The target is a TNT domain-containing protein from Negativicutes, and the sequence shown may be just one domain of it.

Target sequence: MYYNYAPPTDEFIAGLAAEQGVAYTPGKKGEARFYADDGRPIYPSNDGAVGVIVTVTLPAGDLLTRYGKPTGRYVSPDGMTFEQRALPSTTSEGDFHVYCVERPIDGVQKGKIAPWFGRTGGGIQYKLPDRIVNLMEASMLREVDLAEENEAA

The design starts as a 64-residue minibinder with two helices: SLIKKLFKQLKMIIFLFFSEIHDIEEEIKKGDYKNAEKDTELAIAYLSLMIDLLKEIREEVKKQ

Predicted starting complex, target first:
Amino acid sequence: MYYNYAPPTDEFIAGLAAEQGVAYTPGKKGEARFYADDGRPIYPSNDGAVGVIVTVTLPAGDLLTRYGKPTGRYVSPDGMTFEQRALPSTTSEGDFHVYCVERPIDGVQKGKIAPWFGRTGGGIQYKLPDRIVNLMEASMLREVDLAEENEAA
Amino acid sequence: SLIKKLFKQLKMIIFLFFSEIHDIEEEIKKGDYKNAEKDTELAIAYLSLMIDLLKEIREEVKKQ
Repeated sequence: MYYNYAPPTDEFIAGLAAEQGVAYTPGKKGEARFYADDGRPIYPSNDGAVGVIVTVTLPAGDLLTRYGKPTGRYVSPDGMTFEQRALPSTTSEGDFHVYCVERPIDGVQKGKIAPWFGRTGGGIQYKLPDRIVNLMEASMLREVDLAEENEAA
Repeated sequence: SLIKKLFKQLKMIIFLFFSEIHDIEEEIKKGDYKNAEKDTELAIAYLSLMIDLLKEIREEVKKQ
């Protein structure tokens, strides 16, 4: 017997899937409910943030981290786990980058990471005022080569 | 508005929470206690977030 107890959940995620151009069969459970029929992740609304978002300035010397390409705008403070970042299982763990703030960066939106992909979230998400590559070209950020601890180990 | 956005987020989390409760019940029926434990941890995280969202909504309501 199959229970589809949460039709509003199926409807909500199917709506996100449609917006993202991926096929979604209702009735999935657990982590699977966050993935399209072909295994592509279905991303949460509001850029993955939940709750009140505040504007902050990141001071020089701060370390920021990201799993992803530097064409993005989203980073977290050092020390955030995969679980706290609510990352999909499709994330390349080797695409981990550390950046140091060279000069204070104003206009940074700080938010709480929503629980998604079967992960609790709750970490800190910074939306930078520009793409990381642009901030590096402007000498606002520098990529650092720390003795990386690979979270995937 | 911010209040409207926070309520939309709260409703989404409530729906996910009920889905987790249903999943936990089904896993227990099947004897899948490992996944039931994981899904219980998720349900607890959803409850904690509901509390936080309600607190934020309360603060925004006070501004009216």

The target's site combines helical residues, including Y5, T9, F12 and R33, with loops around V50 and P115 and the strand residue K112. Nothing here is measured: structures and outcomes alike come from computational prediction. Each variant is compared with the baseline, the best design so far, and every swap is in the binder.

We begin with I13→F in helix 1, where isoleucine only grazes target P115. The variant seems, in the model, to bind more strongly than the baseline, and replaces it. Phenylalanine lies against target A114 and P115, so its larger ring probably fills space that isoleucine leaves open.

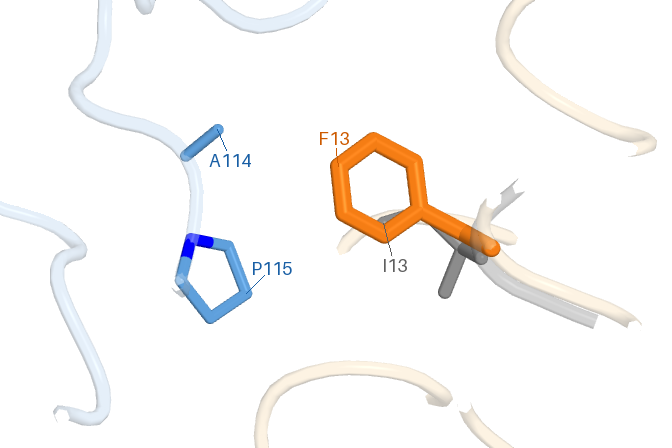
I13→F beside target A114 and P115, with the old side chain gray, the new one orange and target residues blue. Each close-up shows one of several predicted models, with close polar atoms joined by dashes; a bond that most other predictions lack is treated as absent in the text.

L42→F changes a helix 2 leucine that rests on target G118, R119 and T120. Predicted binding falls far below the baseline. The complex cannot be placed reliably, so there are no new contacts to read; the rigid ring may be too bulky here.

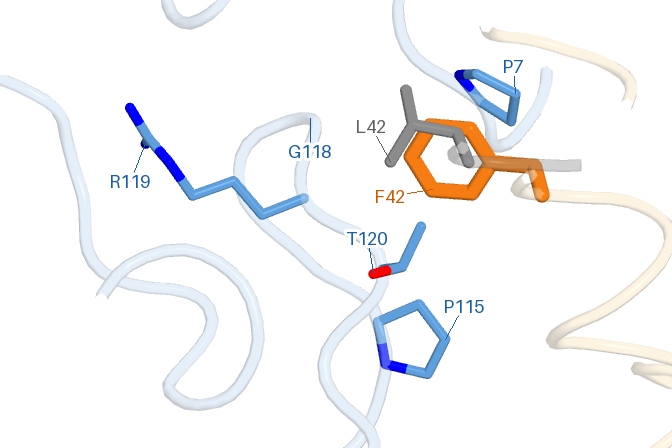
L42→F with target P115, G118, R119 and T120.

A45→V enlarges a helix 2 alanine touching target P115 and T120. The model suggests that affinity stays about where it was, and alanine is kept. Valine meets the same partners, so the extra carbons appear tolerated without adding much.

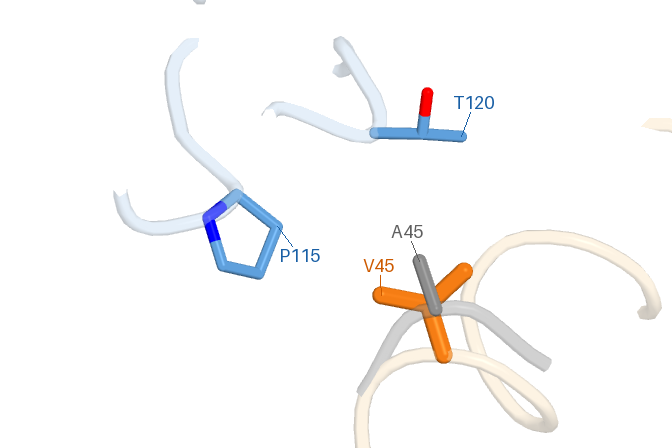
A45→V with target P115 and T120.

E20→R reverses the charge of a helix 1 glutamate that forms a salt bridge with target R33. With this swap, predicted binding is greatly reduced. The new arginine sits close to R33, and repulsion between the positive charges is the likely cause.

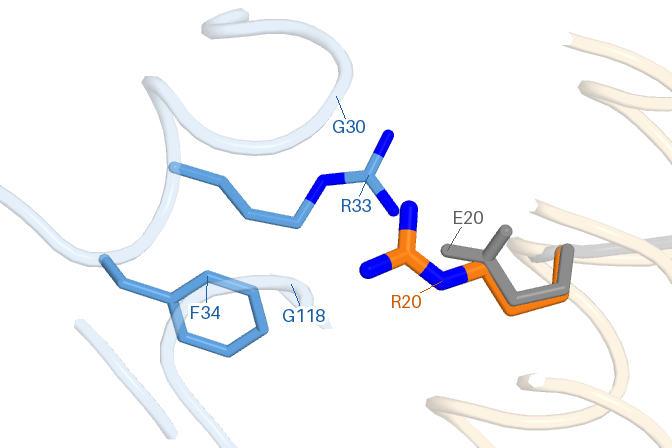
E20→R with target R33 and F34.

M12→W and E56→N come together. In helix 1, methionine touches target F12 and W116; in helix 2, glutamate rests on target G51 and V52 and hydrogen-bonds to the V52 backbone. The computed effect on binding is negative. The binder shifts, with tryptophan meeting target V22, I42 and W116 but not F12, while asparagine keeps only the V52 contacts. Tryptophan's bulk may force the move, but the swaps cannot be separated.

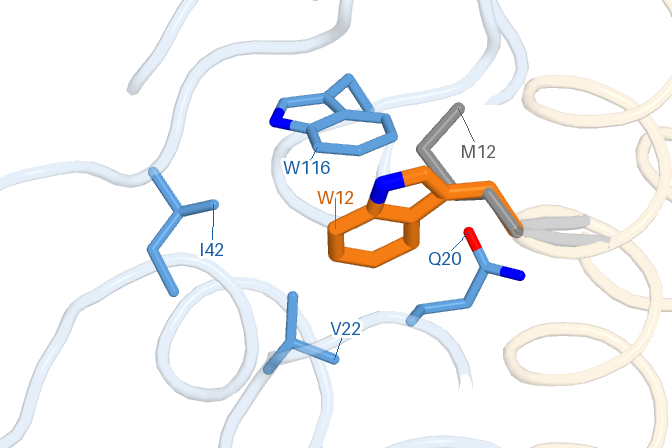
M12→W with target V22, I42 and W116, the old binder overlaid on the new pose.

S19→G removes a helix 1 hydroxyl that hydrogen-bonds to target T9. This variant is predicted to bind far less strongly than the baseline. Glycine only brushes target T9 and R33. Losing the bond probably matters, and glycine's flexibility may also weaken the helix.

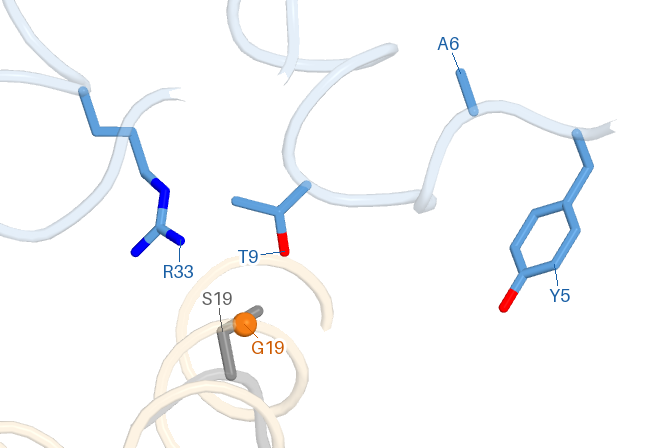
S19→G with target T9 and R33.

E20→N and H22→K alter helix 1, where glutamate pairs with target R33 and histidine touches and hydrogen-bonds to target Y2. The prediction places this variant above the baseline, and both swaps carry forward. Neither new residue holds a steady target contact, but binder D23 gains a hydrogen bond to the target G30 backbone, and binder E26 a salt bridge with target K29. These may contribute, though neither swap can be credited alone. The position 20 salt bridge looks dispensable, which supports repulsion as the trouble with arginine.

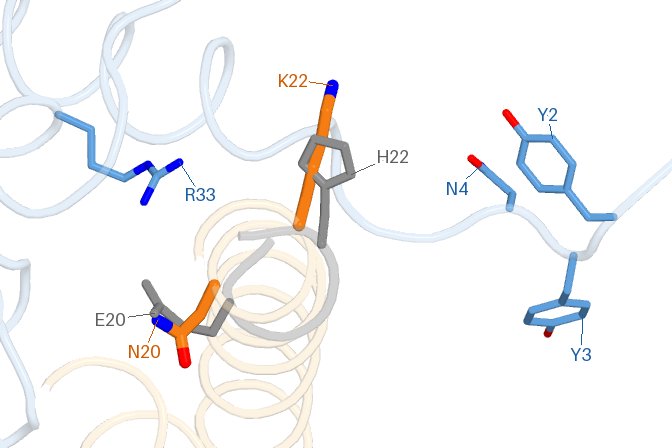
E20→N and H22→K with target Y2, N4 and R33.

L6→H and Y46→H replace a helix 1 leucine on target G51 and a helix 2 tyrosine on target P115. The model suggests much lower affinity than before. Both histidines keep those partners, but binder F15 loses its contact with target Y5 and its backbone hydrogen bond to target T9. Polar histidine may cover these surfaces poorly, with either or both swaps responsible.

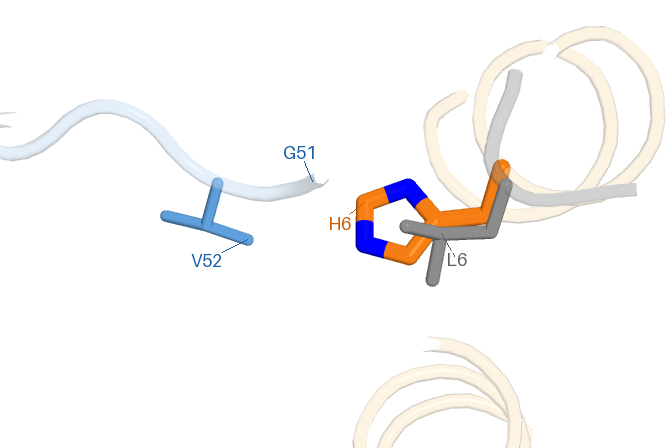
L6→H with target G51 and V52.

M12→L and D52→F change the methionine touching target F12 and W116 and a helix 2 aspartate paired with target K112. With both applied, modelled binding is reduced. The binder moves: leucine retains only W116, and phenylalanine lies against target V50 and K112 without a salt bridge. Either loss could account for the decline.

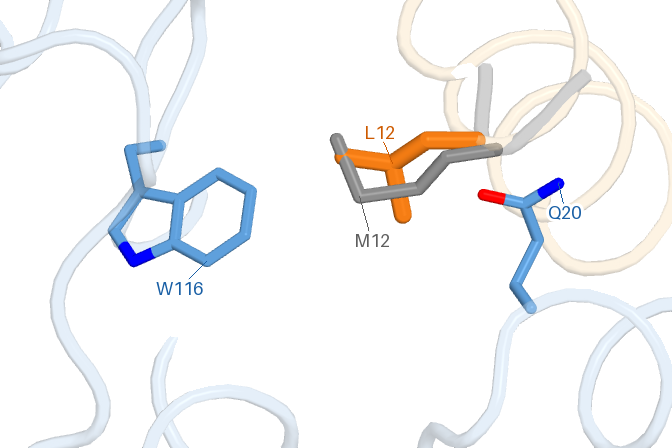
M12→L with target Q20 and W116, the old binder overlaid on the new pose.

E56→R swaps the glutamate that sits on target G51 and V52 and bonds to the V52 backbone. The predicted effect on binding is negative. Arginine touches both residues but bonds to the G51 backbone instead, while binder L6 and Q9 lose their hold on G51. The longer side chain may disturb its neighbours on this loop.

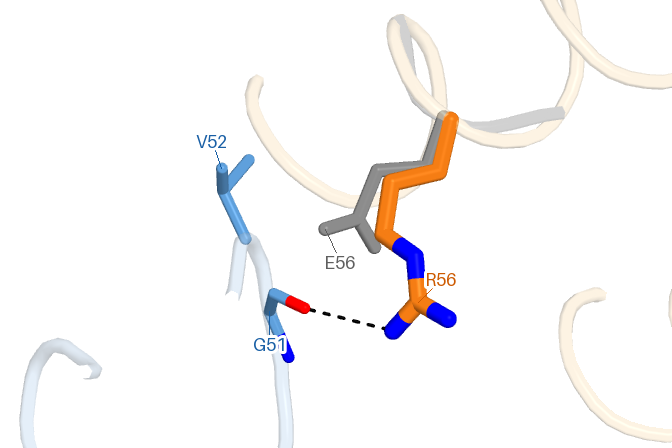
E56→R with target G51 and V52, the old binder overlaid on the new pose.

E26→D shortens a helix 1 glutamate that leans on target K29 and forms a salt bridge with it. The variant is expected to bind about as strongly as the baseline, which stays unchanged. Aspartate keeps the bridge, suggesting that side-chain length matters little here.

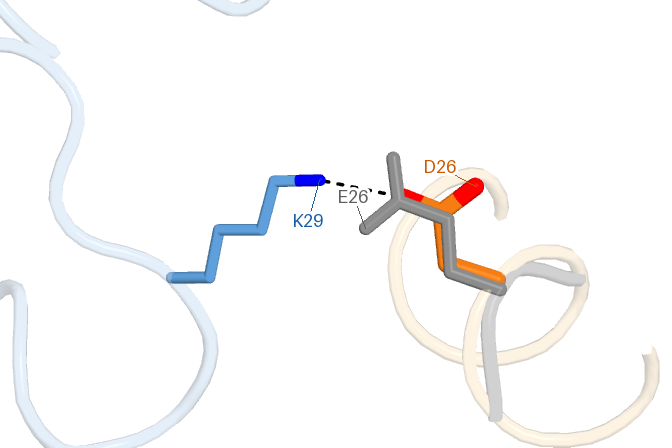
E26→D with target K29.

M12→S puts a small polar residue in place of the methionine against target F12 and W116. Computed binding lands far below the baseline. The binder shifts, serine touches target P7 instead, and binder L16 leaves target F34. Serine probably lacks the reach and nonpolar surface to engage the aromatic pair.

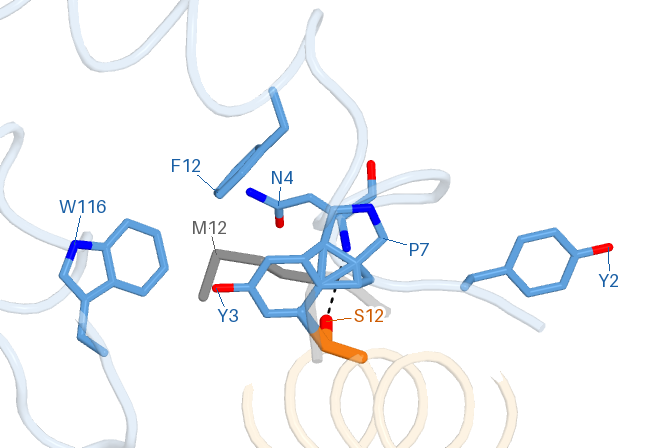
M12→S with target P7, F12 and W116.

M12→V offers the same target pair, F12 and W116, a short, branched side chain. The model suggests lower affinity than before. Valine reaches F12 but not W116. Every replacement tried here loses at least one ring, so methionine's flexible length plausibly lets it span both.

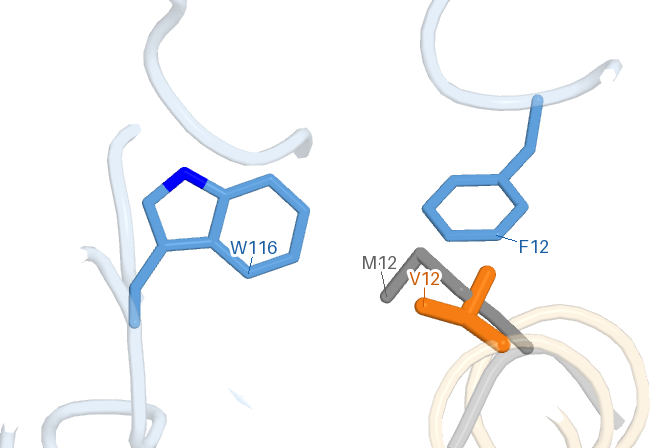
M12→V with target F12 and W116.

K5→T changes a helix 1 lysine that just skims target N46. With this swap, predicted binding is roughly maintained, and lysine stays. Threonine makes no lasting target contact, as fits a position at the margin of the interface.

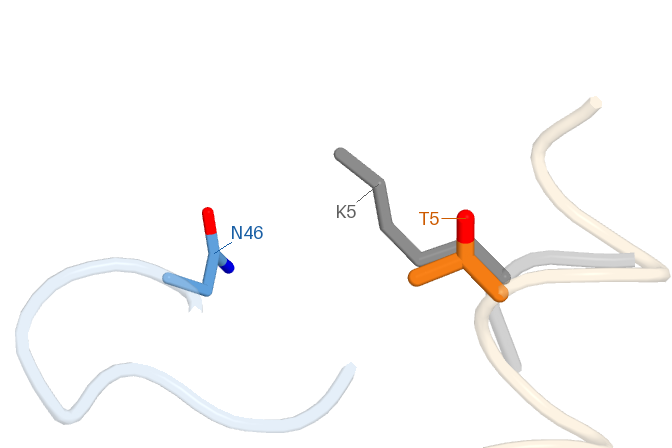
K5→T with target N46.

L49→T replaces a helix 2 leucine lying against target V50 and P115. The computed effect on binding is positive, and threonine joins the baseline. It keeps both partners; binder L2 and A45 regain target V52 and P115, respectively, while binder Q9 and F13 lose target V50. A smaller side chain may let the helices settle differently, but the contacts give no clear explanation.

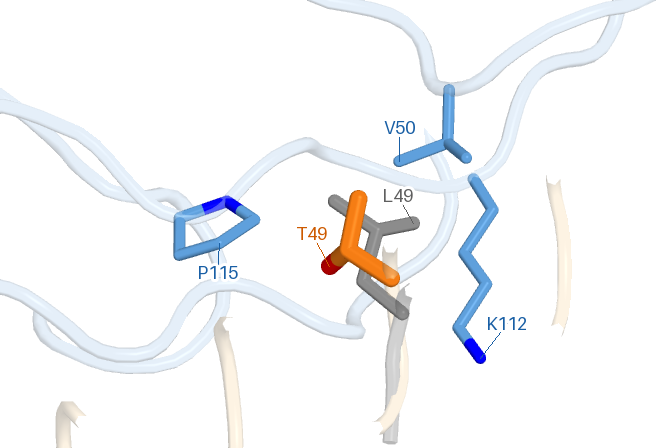
L49→T with target V50, K112 and P115.

F13→L and D23→V change the helix 1 phenylalanine on target P115 and an aspartate now only brushing target G30 and R33. The variant seems, by prediction, to bind less strongly than the baseline. Leucine still touches P115, while valine has no steady partner. The decline fits the earlier preference for a ring at position 13, though D23→V may contribute.

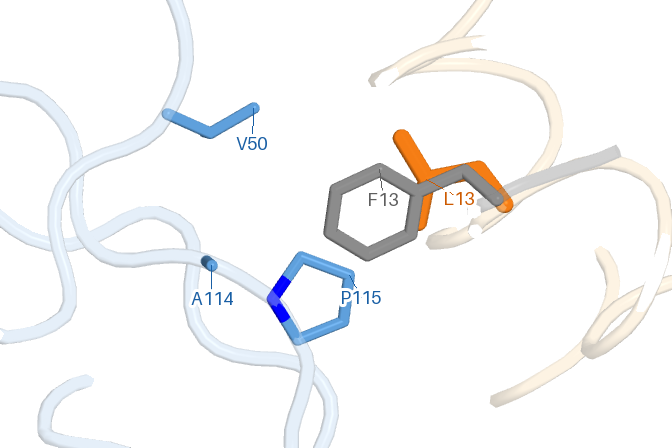
F13→L with target V50, A114 and P115.

K38→M removes the charge from a helix 2 lysine paired with target E31. Modelled binding comes out below the baseline. Methionine finds no steady target contact, and binder F15 and F18 lose target Y5. The salt bridge probably helps hold the binder in position.

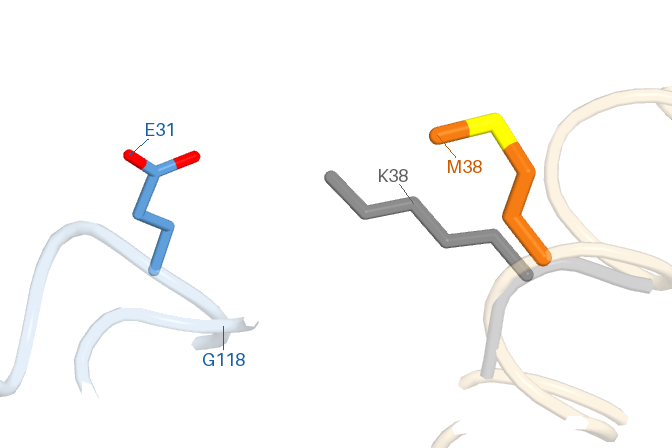
K38→M with target E31 and G118.

The best design carries I13→F, E20→N, H22→K and L49→T. It is predicted to bind far better than the start, and its interface is modelled with confidence.

Final sequence: SLIKKLFKQLKMFIFLFFSNIKDIEEEIKKGDYKNAEKDTELAIAYLSTMIDLLKEIREEVKKQ

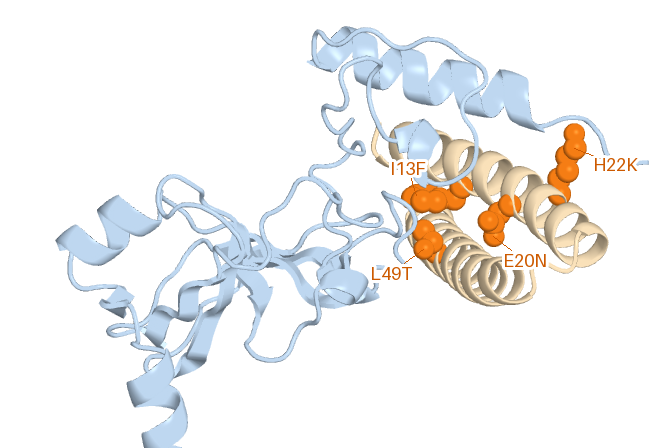
The final complex, with the target pale blue, the binder pale orange and side chains that differ from the start as orange spheres.

The predictions favor a largely nonpolar interface with well-fitted side chains: binder methionine 12 spanning target F12 and W116, an aromatic ring at binder position 13 on target P115, and the smaller threonine at 49 against target V50 and P115. Binder F15 and L16 also cover the target's aromatic surface. They are never swapped, but F15 loses target Y5 in many of the poorer variants.

Among polar contacts, the predictions favor binder serine 19 bonding to target T9, lysine 38 pairing with target E31, and glutamate 56 on the target V52 backbone. Support for binder L6, Y46 and D52, and for N20 with K22, comes only from paired swaps. Binder positions 5, 26 and 45 tolerate the modest changes tried. The swaps to avoid, on these predictions, are arginine at 20 facing target R33, arginine at 56, phenylalanine at 42, glycine at 19, an uncharged methionine at 38, and short side chains at 12.